# Reading a Binder Against a Diphosphatase Surface

## The surface the binder covers

The target is an inorganic diphosphatase from the Terrabacteria group, an enzyme that splits pyrophosphate into two phosphates. The patch covered here combines several loops with one helix. The loops bring nonpolar Leu17, Ile27 and Pro56, polar Asn20 and Asn25, aromatic Phe54 and Tyr87, and charged Glu55 and Lys86. The helix adds Asp90, Gln91, Ser94, Leu95, Glu97 and Arg101.

Structures and outcomes alike are computed, not measured, so experiments might tell a different story.

Target sequence: MENYLGKRVNVIIDRPLGSNHPKYNLIYTLNYGYIPNTISGDGKEFDCYIIGEFEPLKKYEGYVVAIIKRENDVEDKLVVCREFNKYNKDQIKSLVEFQERFFKSQVVTMIK

The binder is a 74-residue minibinder. Its second helix lies across most of the patch, its third helix reaches Asn20, Asn25 and Ile27, and a loop near its start approaches Asp90.

Starting binder sequence: EKLMEKVKKKSPEKVRLFMEAFAEQKKNRQRALELLLKRPESEQKKERTKQIKQYIKHFNDNYSEASKILKEKQ

A model of the two together, with the target as the first chain:
Amino acid sequence: MENYLGKRVNVIIDRPLGSNHPKYNLIYTLNYGYIPNTISGDGKEFDCYIIGEFEPLKKYEGYVVAIIKRENDVEDKLVVCREFNKYNKDQIKSLVEFQERFFKSQVVTMIK
Amino acid sequence: EKLMEKVKKKSPEKVRLFMEAFAEQKKNRQRALELLLKRPESEQKKERTKQIKQYIKHFNDNYSEASKILKEKQ
């Protein structure tokens, strides 16, 4: 998973900004999707948050700037954006809080 | 509450970066609200509209307090 940090990836958006969460009474306030043809520890494709974008999307190409490690989930989540050096760890944690507030998780970046 | 105490301990530069992330969160929620308001009326729409508006209000209050903290540090 950590070997994705800093790499450019293509993301398919299956939960666009403004869409309903499938289980919880929650609206996605970020575009959320997955990297096709990847296999995580649970055999599923890696899920990603897109940050720094303010319109609903269908697809996205960007850099992996962080990994979200959840304590009670075997699948880590990636964070993807256009600019590699724009966000620090605390900003990324804040931006994904809308969903991550329901989990115990930590943000891993290349720096700090 | 505890969030603003952590903000008070940050350098002015870190407070500015924190506020930038808040502004992005607000922008995301405003866009989500715009899209939600276009949906046909339903109980789900009403409930989710209330939730987003409450969050935007809490964001505005927190942003205002962070701004005051930043001003006090300068």

## The first loop, the Phe54 contact and the third helix

What happens when two binder lysines become arginines, K10R in the first loop and K27R in the second helix? The mutant is predicted to stabilize the complex, and it becomes the current lead. Lys10 forms a salt bridge with the target's Asp90, while Arg10 only grazes it. Arg27 keeps the contact with Phe54. Elsewhere, binder Phe18 now rests against Asp90, and binder Glu24 gains a hydrogen bond to the backbone of Gly52 and a contact with Leu95. These additions may explain the gain, though the two substitutions are not separated.

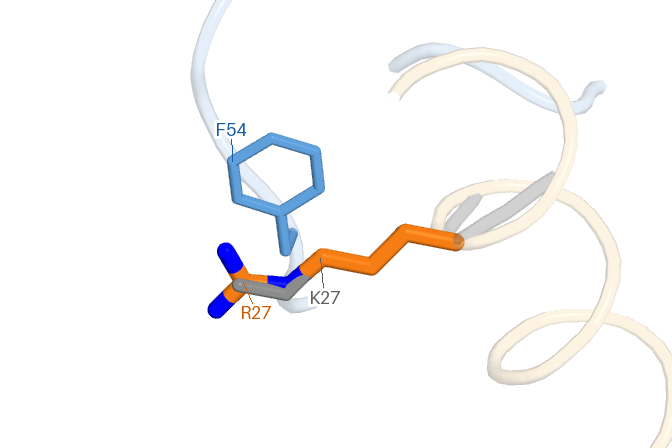
Close-up of K27R beside the target's Phe54, with the old side chain in gray, the new one in orange and the target in blue. In every panel, a dashed line is a polar contact in that particular model; the text follows the consensus of the predictions, so the two can differ.

How does the third helix respond to I52Q and N62R together? Computed binding goes down sharply, so the current lead stays. Ile52 sits against the target's Ile27, and Gln52 has no lasting contact. Arg62, where Asn62 touches nothing, forms a salt bridge with Glu97. The contacts alone do not account for so large a drop, nor do they show which substitution matters more.

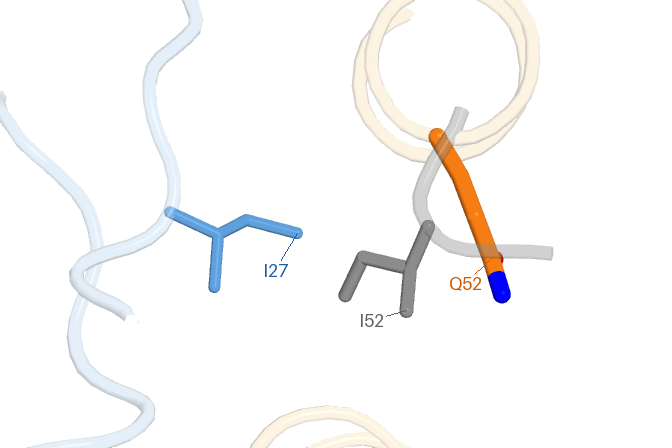
Close-up of I52Q near the target's Ile27.

Can position 27 be leucine, R27L, alongside Q51S in the third helix? This mutant is expected to be a far weaker binder, and it is set aside. In the current lead, Arg27 lies against Phe54 and Gln51 just reaches Asn25. The model gives no reliable placement for the new side chains, so their contacts cannot be read. Losing the positive charge at 27 may contribute.

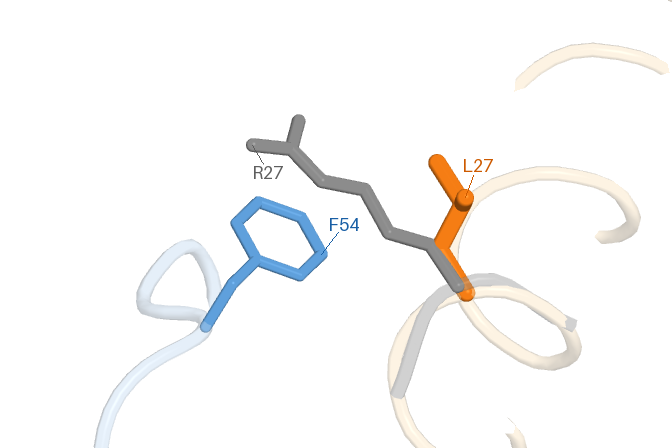
Close-up of R27L near the target's Phe54.

## Along the second helix

What if three positions on the second helix change at once, with L17Y, Q25L and R27V? The mutant is predicted to destabilize the complex severely, and the current lead is unchanged. Tyr17 keeps the backbone hydrogen bond to the target's Gln91 but loses Leu17's side-chain contact there. Val27 still meets Phe54. Leu25 still touches Ser94 and Leu95, but both of Gln25's hydrogen bonds to Ser94 are gone. A leucine side chain cannot form hydrogen bonds, which is one likely cost among three mixed changes.

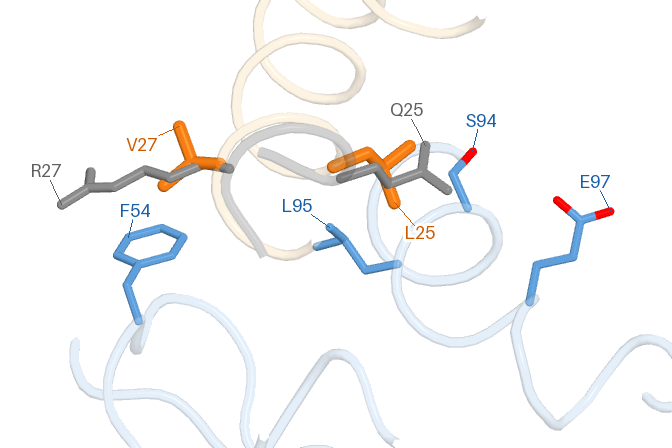
Close-up of Q25L and R27V near the target's Phe54, Ser94, Leu95 and Glu97.

What do E24W and R29E on the second helix do when joined by E47S on the third? Computed binding falls steeply, and nothing is carried forward. Glu24 hydrogen-bonds to Tyr87 and to the backbone of Gly52, and it touches Phe54 and Leu95; Arg29 lies against Thr29, and Glu47 hydrogen-bonds to Asn25. None of the replacements can be placed with confidence. Tryptophan lacks glutamate's negative charge, which may matter at position 24, but the trio does not isolate it.

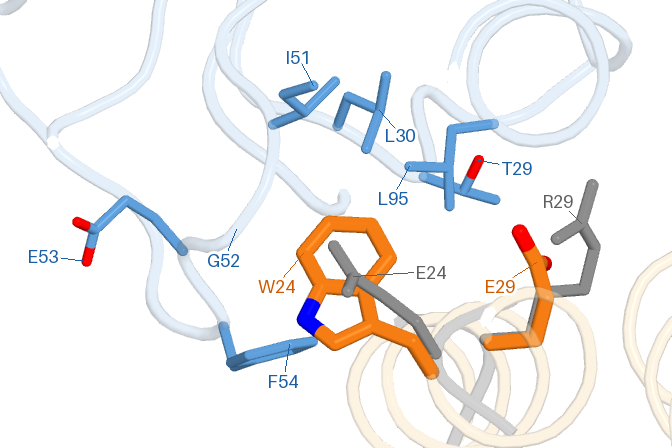
Close-up of E24W and R29E laid onto the earlier design's pose, near the target's Thr29, Gly52, Phe54 and Leu95.

Can the second helix take two glycines, L17G and N28G? It can, according to the model: this mutant is expected to be a stronger binder and becomes the current lead. Gly17 keeps the backbone hydrogen bond to Gln91 without Leu17's side-chain contact. Asn28 touches Thr29 and Phe54 and hydrogen-bonds to the backbone of Glu53; Gly28 leaves only faint contacts. Binder Glu20 gains a hydrogen bond to Gln91, and binder Leu36 now meets Ile27. However, Glu24 loses its links to Gly52 and Leu95, and Gln25 loses one of its hydrogen bonds to Ser94. With losses this extensive, the contacts do not really explain the improvement.

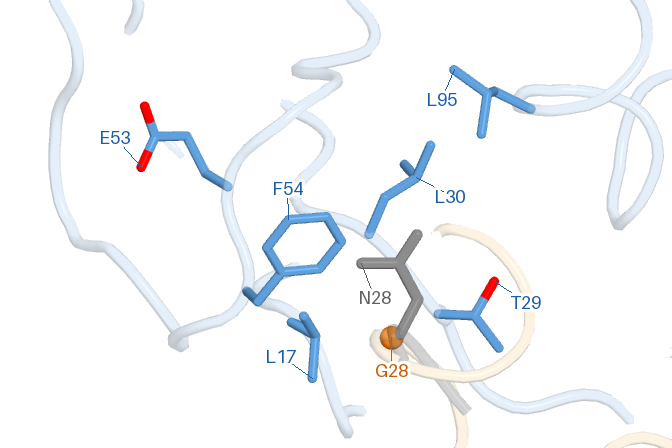
Close-up of N28G near the target's Leu17, Thr29, Glu53 and Phe54.

## From the Ser94 contact to Arg101

How does the lead fare with Q25E and L35M on the second helix and Q44M on the third? It is predicted to lose a great deal of stability in the complex, so the current lead stands. Met35 keeps Leu35's contacts with Leu17 and Pro56 and adds Gly18, while Met44 makes only light contact, much like Gln44. Binder Tyr55 also moves against Arg101. Glu25 still touches Ser94 and Leu95 but loses the hydrogen bond to the backbone of Ser94. That loss may contribute, although three changes are entangled.

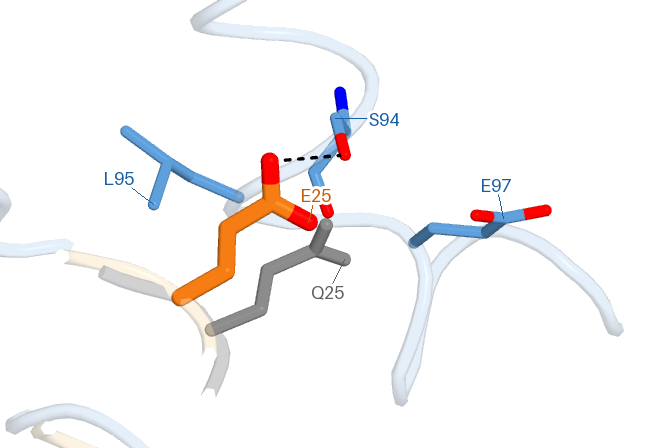
Close-up of Q25E near the target's Ser94, Leu95 and Glu97.

What follows from R29S on the second helix and Y55F on the third? Computed binding stays about level, and the current lead is kept. Ser29 has only a slight contact with Thr29, where Arg29 has a fuller one. Tyr55 hydrogen-bonds to the target's Arg101; Phe55 loses that bond but lies against Leu26 and Arg101. Binder Ala21 also reaches Leu95, Gln25 regains a hydrogen bond to Ser94, and Ala32 meets Thr29. Phenylalanine lacks tyrosine's hydroxyl group, and the new contacts may offset that loss.

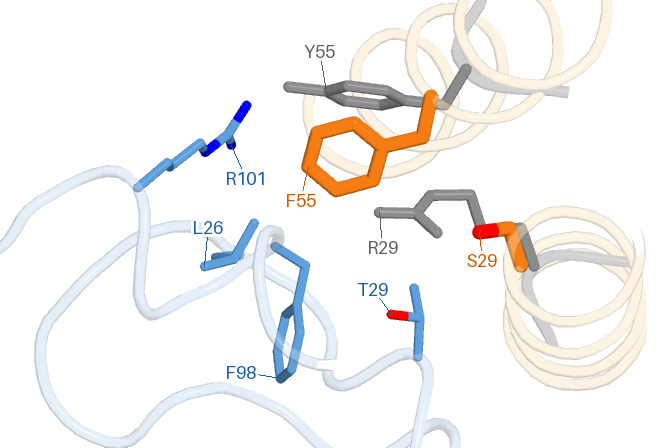
Close-up of Y55F and R29S near the target's Leu26, Thr29, Phe98 and Arg101.

What if position 55 takes a negative charge, Y55E, with N62R added nearby on the third helix? The mutant is predicted to be neither a stronger nor a weaker binder, and the lead does not change. Glu55 only brushes Arg101, and Arg62 only brushes Glu97. Ile52 meanwhile loses its contact with Ile27. Both new charges are opposite to those of their target neighbors, but no firm salt bridge appears, which may be why there is no gain.

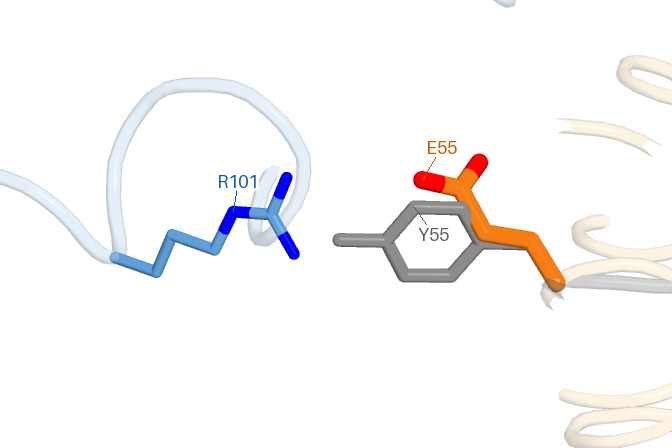
Close-up of Y55E near the target's Arg101.

## The charged middle of the second helix

What becomes of the second helix with A21L, E24Q and R31N? The mutant is expected to bind far more weakly, and the current lead remains. Ala21 rests against Gln91, Glu24 touches Phe54 and hydrogen-bonds to Tyr87, and Arg31 forms a salt bridge with Glu55 while also touching Leu17. The new side chains have no trustworthy placement. Asparagine is uncharged and cannot keep the salt bridge to Glu55, a plausible cost, but the larger Leu21 and neutral Gln24 arrive with it.

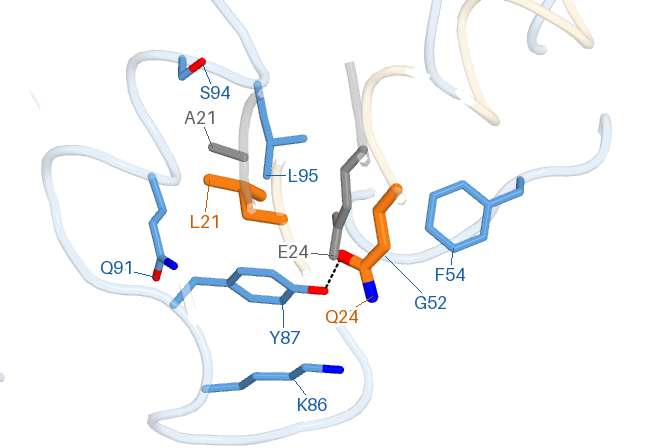
Close-up of E24Q and A21L near the target's Phe54, Tyr87, Gln91 and Leu95.

Do two tyrosines, R10Y in the first loop and F18Y on the second helix, work alongside Q25E? Computed binding drops heavily, and all three are left behind. Tyr10 has no lasting contact, whereas Arg10 at least grazes Asp90; Tyr18 stays against Asp90. Glu25 loses its hydrogen bond to the backbone of Ser94 and keeps only weak contacts there. Leu36 also leaves Ile27. New salt bridges join binder Lys14 to Asp90 and binder Glu24 to Lys86, yet they evidently do not compensate in the model. The weakened Ser94 contact may be part of the reason.

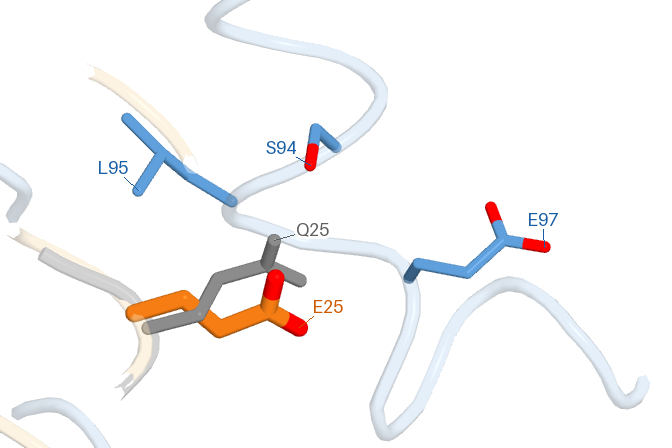
Close-up of Q25E near the target's Ser94, Leu95 and Glu97.

## The third helix over Ile27

What happens when neighbors on the third helix change together, Q51L and I52Q? The complex is predicted to be much less stable, so the current lead holds. Leu51 now meets Ile27, while Gln52 loses Ile52's contact with it. The binder also shifts on the target. Ala21 gains Leu95 and Glu47 gains a hydrogen bond to Asn20, but Glu20 loses Gln91, Gln25 loses its contact with Ser94, and Leu36 loses Ile27. Those scattered losses may outweigh the gains.

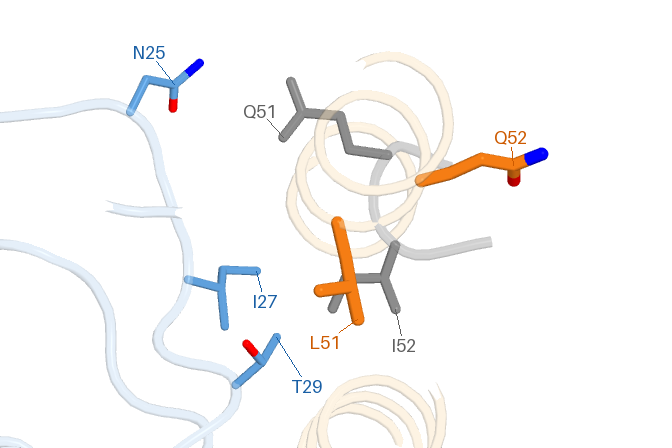
Close-up of Q51L and I52Q near the target's Asn25, Ile27 and Thr29.

How does a positive charge at position 25, Q25R, behave together with the smaller I52V? This mutant is expected to be a much weaker binder and is not kept. Arg25 holds the contacts with Ser94 and Leu95, hydrogen-bonds to Ser94, and adds a salt bridge with Glu97. Val52 still meets Ile27. Binder Arg48 gains hydrogen bonds to the backbones of His21 and Tyr24 and a contact with Asn25, while Arg39 loses its hydrogen bond to Asn20. On contacts alone this looks favorable, so they do not explain the result.

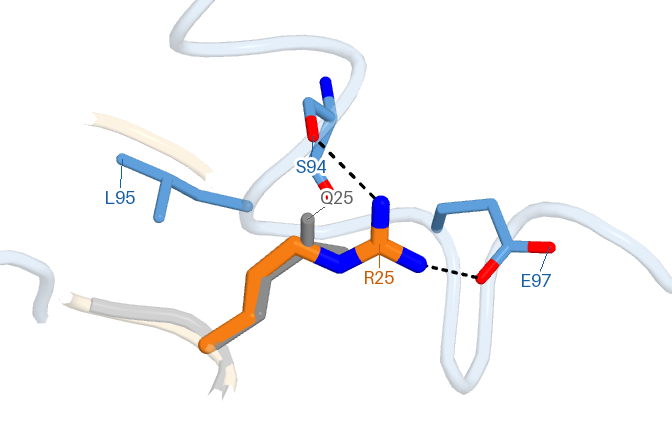
Close-up of Q25R near the target's Ser94, Leu95 and Glu97.

What do R29A, I52Q and Y55E do as a set? Computed binding goes up, and this mutant becomes the current lead. Ala29 has only a faint contact with Thr29, and Gln52 a faint one with Ile27 and Thr29, so both give up contact. Glu55 replaces Tyr55's hydrogen bond to Arg101 with a salt bridge. That pairing of opposite charges may help, but the set does not show how much each substitution adds.

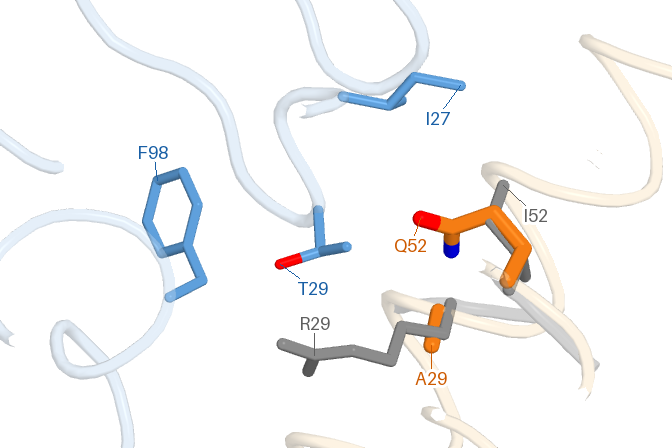
Close-up of R29A and I52Q near the target's Ile27, Thr29 and Phe98.

## Charge and size around the loops

Can position 24 carry a positive charge, E24K, with E47M on the third helix? The mutant is predicted to destabilize the complex, and the current lead stays. Lys24 still touches Phe54 and Tyr87, but the hydrogen bond to Tyr87 is gone and the new charge sits near the target's Lys86. Met47 loses Glu47's hydrogen bond to Asn25. Leu36 also leaves Ile27, and Arg39 loses Asn20. Repulsion between the two lysines is a reasonable suspect, though not an isolated one.

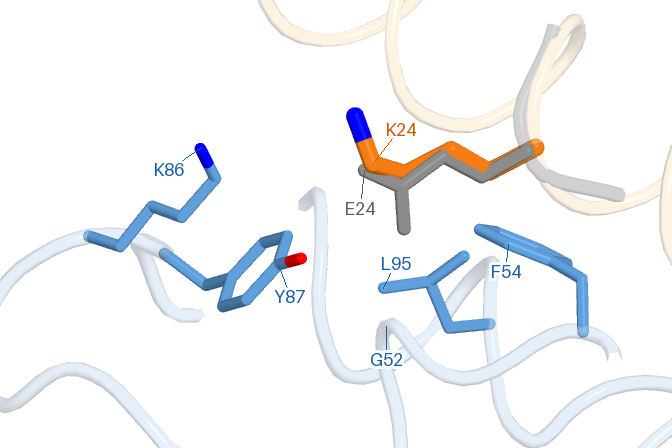
Close-up of E24K near the target's Phe54, Lys86, Tyr87 and Leu95.

Does the lead change with R27K on the second helix and R48Q on the third? Hardly at all: predicted binding is about the same, and the substitutions are not carried forward. Lys27 keeps the contact with Phe54. Gln48 keeps a hydrogen bond to Asn25 and the contact with Ile27 but gives up Asn20, and Leu36 loses Ile27. Lysine preserves the positive charge at 27, and glutamine is still polar at 48, which may be why little changes.

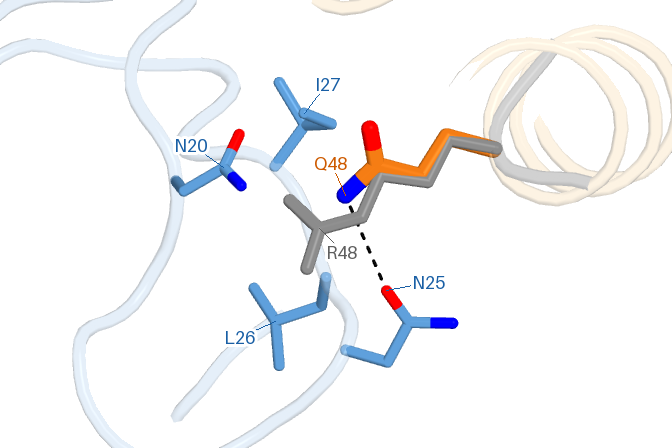
Close-up of R48Q near the target's Asn20, Asn25, Leu26 and Ile27.

What if A32F brings an aromatic ring to the second helix while R48L makes the third less polar? The result is expected to be a weaker binder, and the current lead is retained. Phe32 lies against Gly18 and Ile27 instead of Thr29. Leu48 has no lasting contact, losing Arg48's hydrogen bonds to Asn20 and Asn25. Gln52 gains a hydrogen bond to Asn20 and binder Ile56 meets Ile27, but Gln25 loses Ser94, Leu36 loses Ile27, and Arg39 loses Asn20. Leucine cannot replace arginine's hydrogen bonds, which may be part of the cost.

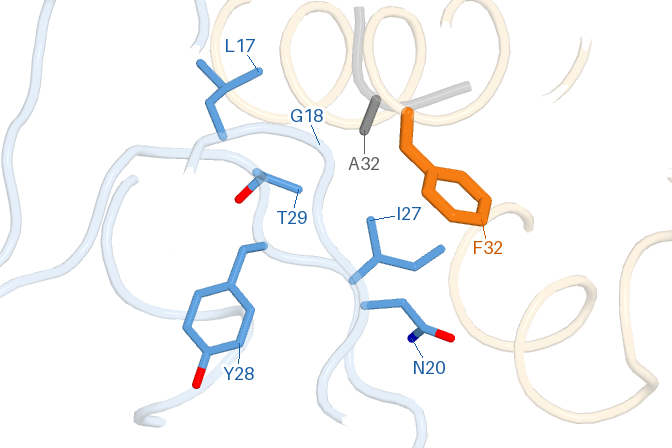
Close-up of A32F near the target's Leu17, Gly18, Ile27 and Thr29.

## The whole interface

The overall best is the mutant that adds R29A, I52Q and Y55E to the earlier K10R, K27R, L17G and N28G. It is predicted to bind far better than the starting design.

Final binder sequence: EKLMEKVKKRSPEKVRGFMEAFAEQKRGAQRALELLLKRPESEQKKERTKQQKQEIKHFNDNYSEASKILKEKQ

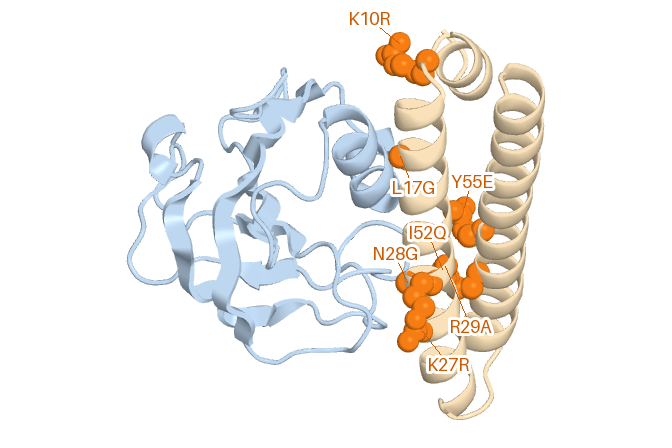
The whole final complex, with the target in pale blue, the binder in pale orange and the side chains that differ from the start as orange spheres.

## What this target wants from a binder

The predictions favor a second helix that matches the target's charges and polar groups in turn. Position 24 favors glutamate, near Tyr87 and Lys86: tryptophan, glutamine and lysine all appear in weaker mutants. Position 25 favors glutamine, which hydrogen-bonds at Ser94; leucine, glutamate and arginine all accompany large losses. Position 27 favors a positive side chain against Phe54, with lysine and arginine both acceptable and leucine and valine best avoided. Position 31 favors arginine, facing Glu55. Each of these losses came with other substitutions, so they are strong hints, not proofs.

On the third helix, position 48 favors a polar side chain near Asn20 and Asn25: arginine and glutamine score alike, while leucine appears in a weaker mutant. Glutamate at 47 hydrogen-bonds to Asn25, and both mutants that replace it do worse. Position 55 tolerates tyrosine, phenylalanine or glutamate, and glutamate can pair with Arg101.

Some positions remain open. Glycine at 17 and 28 is part of an improvement the contacts do not explain. Glutamine at 52 appears in two much weaker mutants and in the best one, so its effect seems to depend on its companions. Small residues at 29 are acceptable, while a bulky ring at 32 is doubtful. The broader caution is that added contacts, even a new salt bridge, do not guarantee stronger predicted binding.